# Fitting a minibinder to an RCK domain protein

The target was an RCK N-terminal domain-containing protein from Bacillota.

Target sequence: MKKNSILRNKTLIIGCGRLGASIANRDSMNGKNVLVVDLDENAFENLSDSFSGYTFVGDVTDLSLLEEAFITSAKEIIITTGNDNVNVYLAYVAREIYNVPNIYVRLDDPALEAILRGLDVHAIYPFELSLDKFILMRGGNK

Starting binder: KYKKKFKKVLRKMKKKIFEEFEEIPKKDGKNDKKTKKEFEDLFERFAKLEKYLEKLSEKEEKKEKK

All structures and outcomes here were predicted rather than measured, and real binding may differ.

## The helix faces opposite target E67, Y89 and D109

The predicted binding outcome for Y2H/R45Y/L49F, with the starting design as the baseline, was a loss. Binder Y2 had hydrogen-bonded to target E67, R45 had formed a salt bridge with target D109, and L49 had rested against target N85 and I115. The variant could not be placed reliably, leaving its contacts unknown.

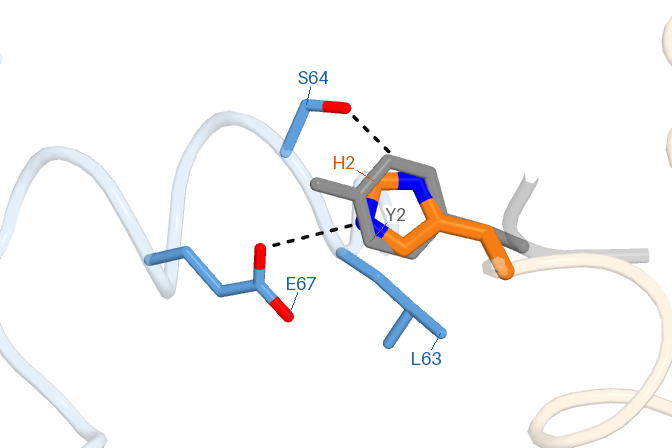
Y2H beside target L63, S64 and E67, with the old side chain gray, the new one orange and target residues blue. These views use one predicted model apiece and draw its polar contacts as dashes; the text follows the consensus of the predictions, so the two can differ.

The binder with Y2Q/L56S/E60Y was expected to bind less avidly than the baseline. Binder Y2 had covered target L63 and S64, L56 had met target T61 and Y89, and E60 had lacked a steady partner. No dependable complex emerged, but the smaller, polar glutamine and serine may have sacrificed packing.

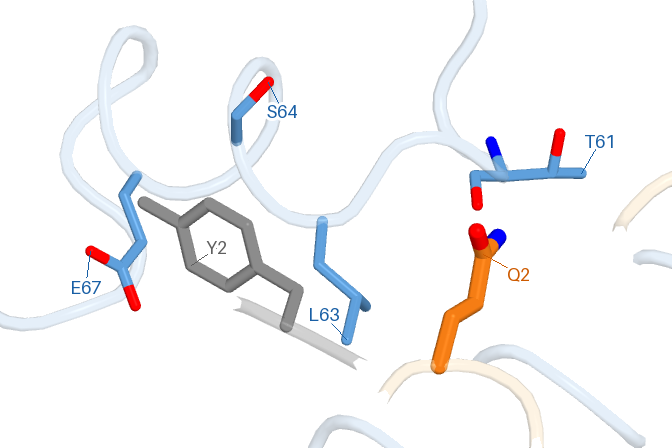
Y2Q, overlaid on the baseline pose, near target L63, S64 and E67.

With K5L/S57I/K63E, the modelled binder appeared to bind less tightly. Binder K5 and K63 had formed salt bridges with target E67 and D62, while S57 had made no lasting contact. The new position was uncertain, though losing positive charge beside these acids was a plausible cost.

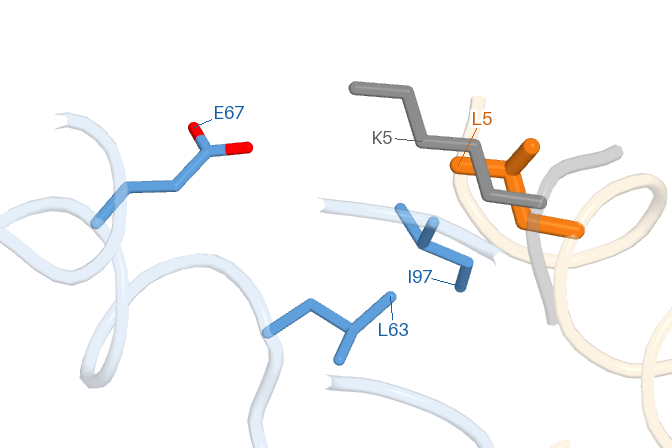
K5L near target L63, E67 and I97.

Predicted binding deteriorated sharply after F6W/L42R/F46D. Binder F6 had touched target Y89, L42 target A111, and F46 target L112 and I115. The variant found no convincing fit, perhaps because charged groups are costly to bury against such a nonpolar patch.

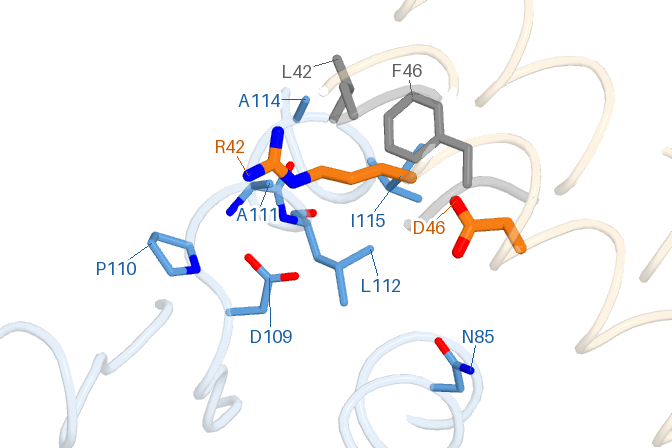
L42R/F46D, overlaid on the baseline pose, near target A111, L112 and I115.

In silico, E20V/L56V/K63R left affinity about the same, and the baseline was kept. Binder V56 still met target T61 and Y89, and R63 preserved the salt bridge to target D62. Binder V20 stayed against target A114 but lost the bridge to target R117, which paired with binder E23 instead, possibly compensating.

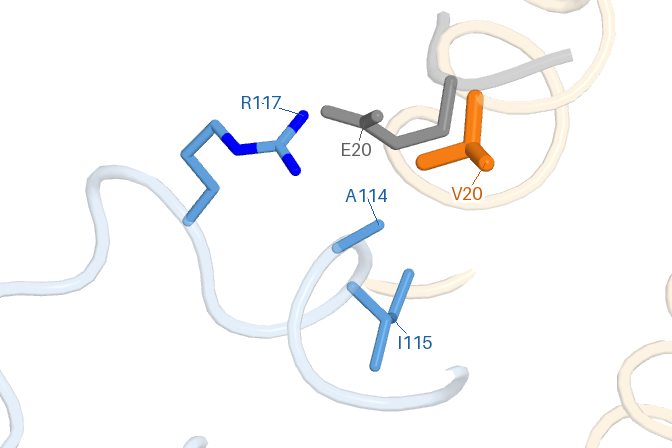
E20V near target A114, I115 and R117.

For M13F/E20D/F46I, the computed outcome was a large loss of binding. Binder M13 had nestled among target V88, Y89 and Y92, E20 had paired with target R117, and F46 had covered target L112 and I115. No reliable arrangement replaced these contacts. Each substitution preserved charge or hydrophobicity, suggesting that shape or reach mattered.

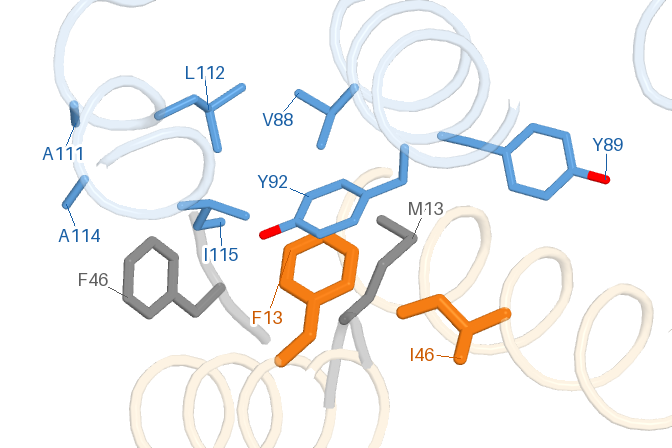
M13F/F46I near target V88, Y89, Y92, L112 and I115.

The F6H/K16T/R45Y variant was expected to bind less avidly than the baseline. Binder F6 had contacted target Y89, K16 had stretched along target I115 and R117, and R45 had paired with target D109. Its placement was unresolved. Both variants containing R45Y had lost ground, although neither isolated it.

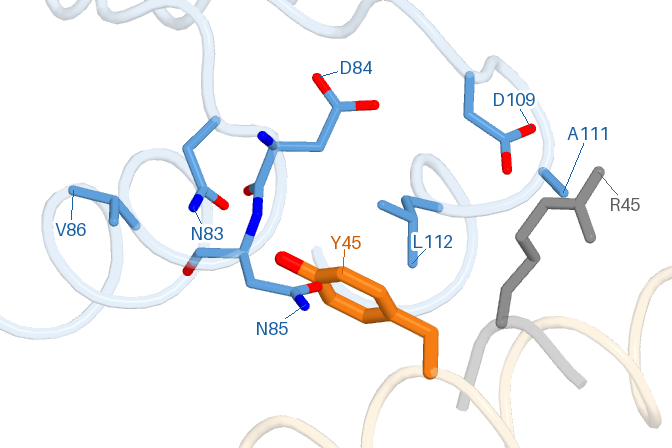
R45Y, overlaid on the baseline pose, near target N85, D109 and L112.

## Around target L63, E96 and R117

With Y2F/K12R/K27R, the binder appeared to bind far less tightly in the prediction. Phenylalanine lacked the hydroxyl that binder Y2 could offer target E67, while arginine kept the charge of binder K12, which had paired with target E96. Binder K27, in the loop, had no steady partner. Without a trustworthy structure, the size of the loss went unexplained.

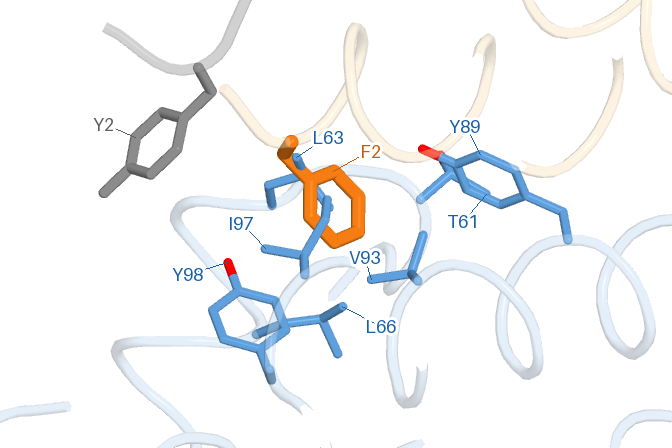
Y2F, overlaid on the baseline pose, near target L63, Y89 and I97.

Predicted binding improved after Y2H/K12L/R45F, which became the baseline. Binder H2 hydrogen-bonded to target S64 as well as E67, and L12 lay against target E96 without the former salt bridge. Binder F45 met target N85 and V86, whereas arginine had reached target D109 and L112.

The whole binder shifted: its L10 replaced its F6 against target Y89, its F46 left target L112 and I115, and its E38 approached the like-charged target D109. Since Y2H had also appeared in a losing variant, the gain probably depended on the accompanying substitutions.

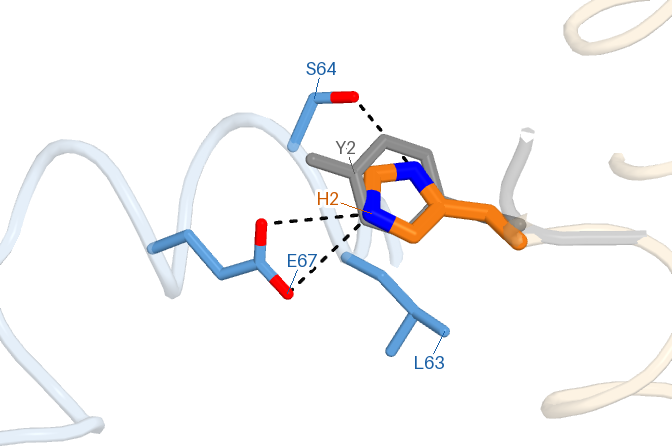
Y2H near target L63, S64 and E67.

In silico, V9Q/L12N/T35F greatly lowered affinity. Binder V9 had sat among target Y89, Y92, V93 and I97, L12 had touched target E96, and T35 had grazed target A111. The variant had no clear binding mode; a polar amide at position 9 may have suited that hydrophobic pocket poorly.

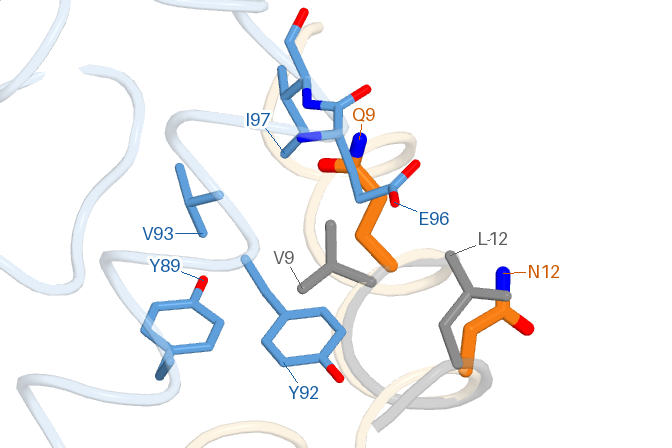
V9Q/L12N, overlaid on the baseline pose, near target Y89, Y92, V93, E96 and I97.

The predicted outcome for I17Q/L42Y/E60Y was a large loss against the baseline. Binder Q17 gave up contact with target I115, and Y42 met target A114 instead of N85 and I115. Binder Y60 hydrogen-bonded to the target backbone at T61 and L63, replacing a bond to target S64. The binder shifted, and the new bonds apparently could not offset the lost packing.

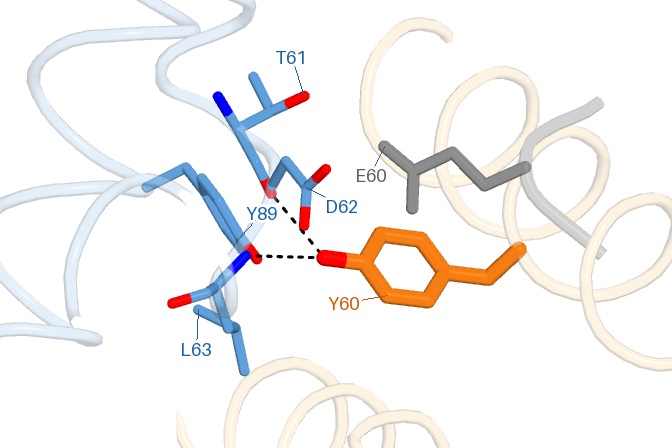
E60Y near target T61, D62 and L63, with the old binder overlaid on the new pose.

The binder carrying H2W/F45Q/L56R was expected to bind far less avidly. Binder H2 had bonded to target S64 and E67, F45 had covered target N85 and V86, and L56 had touched target D62. No credible complex formed, possibly because tryptophan was too bulky or glutamine could not replace the phenyl ring.

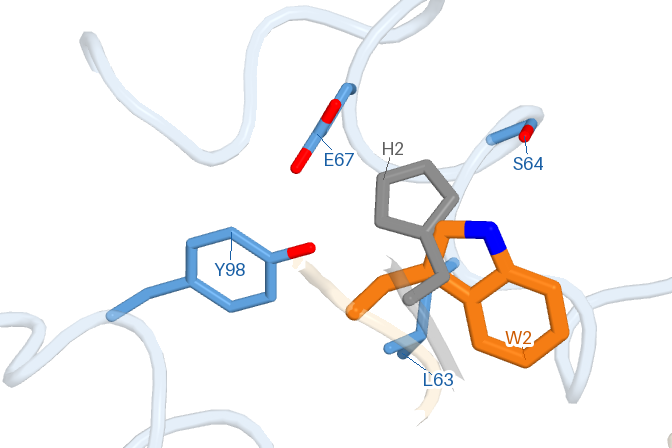
H2W, overlaid on the baseline pose, near target L63, S64 and E67.

With L10E/E20K/K27T, the modelled binder appeared to hold the target much less tightly. In a shifted pose, binder E10 lost leucine's contact with target Y89, and K20 put a positive charge beside target R117 where there had been a salt bridge. Removing binder K27 from near that arginine seemingly did not compensate.

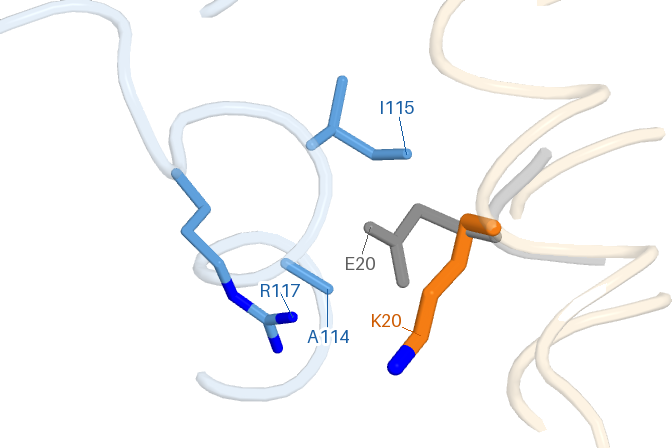
E20K near target A114, I115 and R117.

Computed binding deteriorated greatly after H2L/E38Y/E60L. Leucine side chains could not reproduce the hydrogen bonds from binder H2 to target S64 and E67, or from binder E60 to target S64. That may have outweighed removing binder E38 from beside target D109, although the new geometry was uncertain.

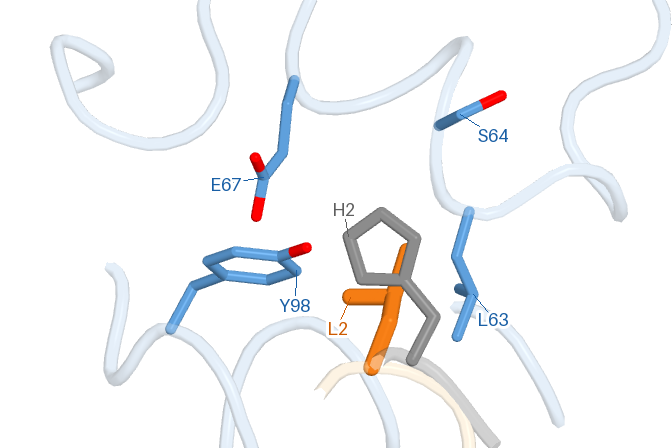
H2L near target L63, S64 and E67.

In silico, L12N/K27E/E60Q lowered affinity steeply. Binder N12 only brushed target E96, Q60 lost the bond to target S64, and E27 formed no steady bridge with target R117. Binder V9 and L10 also parted from target Y89. Both L12N variants fared badly, hinting that a short polar side chain was unsuitable there.

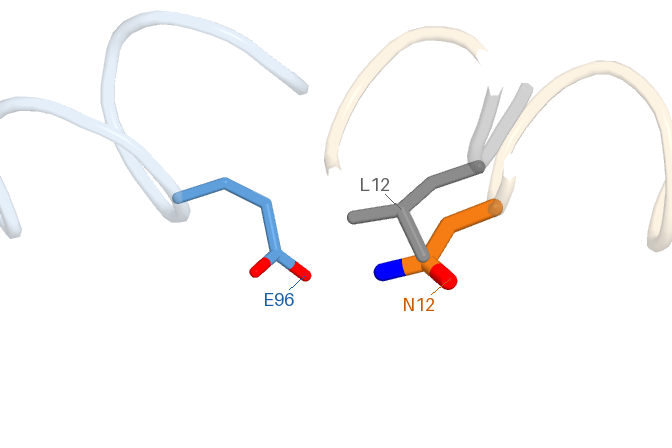
L12N beside target E96.

## Along target Y89, Y92 and I115

The predicted binding outcome for K5L/M13I/E38K was a gain, and this variant became the baseline. Binder L5 kept lysine's contact with target I97, while I13 retained target Y89 and Y92 but released V88, which binder F46 now reached. Binder K38 turned a like-charge encounter with target D109 into a salt bridge, an appealing explanation that no variant isolated. K5L had earlier accompanied a loss, but binder K5 had then been bridging to target E67.

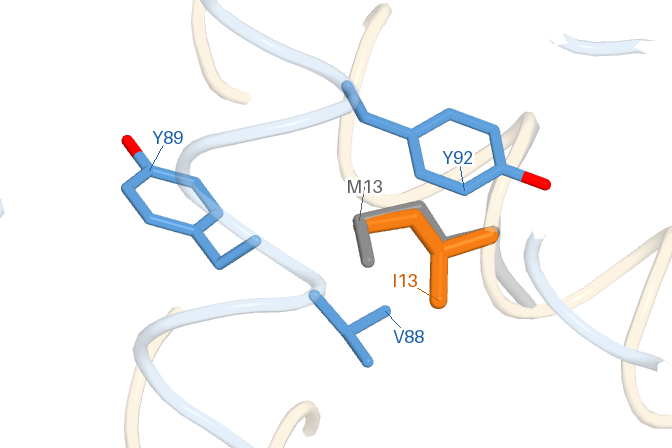
M13I near target V88, Y89 and Y92.

The binder with K8Y/K16Q/L42A was expected to bind more avidly than the baseline, and it was carried forward. Binder K16 had lain against target I115 and R117; Q16 kept the former contact and hydrogen-bonded to the backbone of target A114. That bond, with less positive charge near target R117, may have helped. Binder Y8, like the lysine before it, only skimmed target E96, and A42 surrendered most of leucine's contact with target N85, L112 and I115.

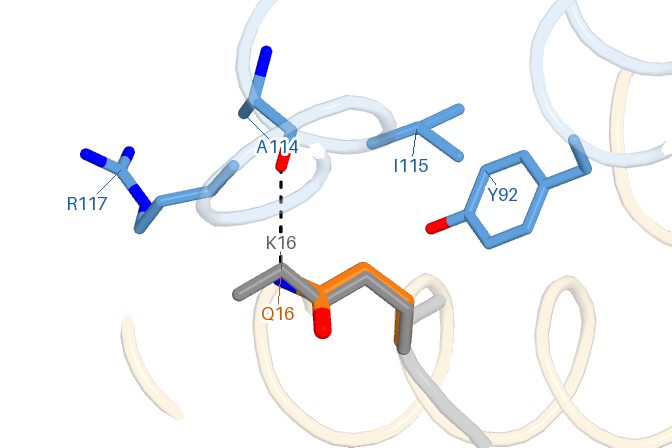
K16Q near target A114, I115 and R117.

With D32A/L49F/K63A, the modelled binder appeared to bind about as tightly, so the baseline stood. Binder positions 32 and 63 had no steady partners before or after, and F49 met target T61 and Y89 as leucine had. A few neighboring contacts disappeared without evident cost.

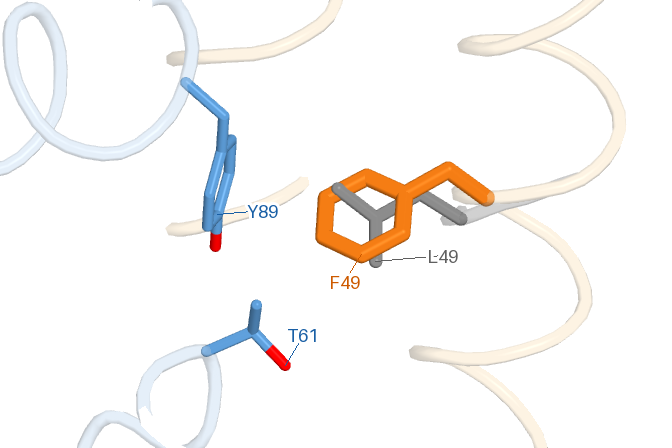
L49F near target T61 and Y89.

Predicted binding deteriorated severely after Q16F/F46L/L49A. Binder Q16 had bonded to target A114, F46 had spanned target N85, V88 and Y89, and L49 had contacted target T61 and Y89. The variant could not be positioned with confidence; losing the amide and shrinking the hydrophobic side chains could both have contributed.

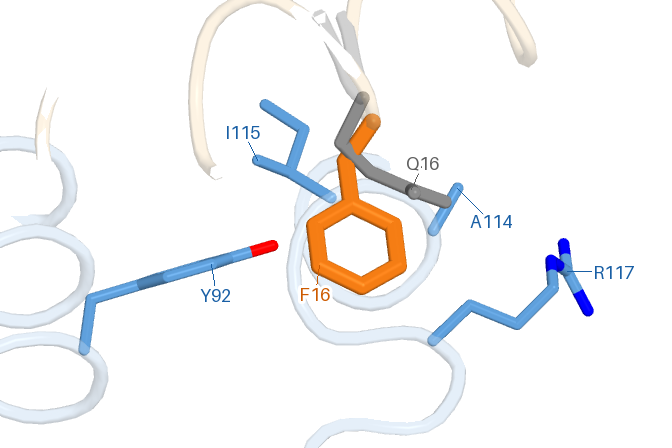
Q16F, overlaid on the baseline pose, near target Y92, A114 and I115.

## The interface as a whole

The best design combined Y2H/K12L/R45F, K5L/M13I/E38K and K8Y/K16Q/L42A. It was predicted to bind far better than the start, with a confidently modelled interface.

Final binder: KHKKLFKYVLRLIKKQIFEEFEEIPKKDGKNDKKTKKKFEDAFEFFAKLEKYLEKLSEKEEKKEKK

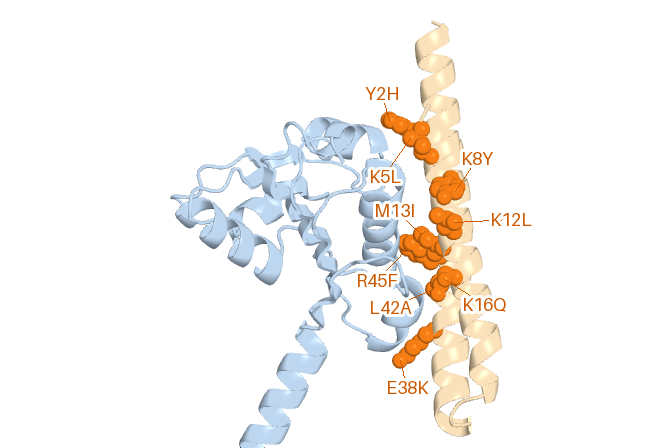
The final complex, with the target pale blue, the binder pale orange and substituted side chains as orange spheres.

Because substitutions came in groups, individual preferences remained inferences. The predictions favored a hydrophobic center, with binder L5, V9, L10, L12 and I13 along the target helix from Y89 to I97. On the binder's second helix, they favored aromatic F45 and F46 around target N85, and substantial nonpolar side chains at 49 and 53 against target T61 and Y89. Binder I17 and F39 covered target I115.

Around that center, they favored matched polar partners: binder H2 for target S64 and E67, Q16 for the target A114 backbone, acidic E20 for target R117, and basic K38 for target D109. They disfavored variants that put polar or charged side chains at binder positions 9, 10 or 17, asparagine at 12 or lysine at 20, and those that shrank binder F46.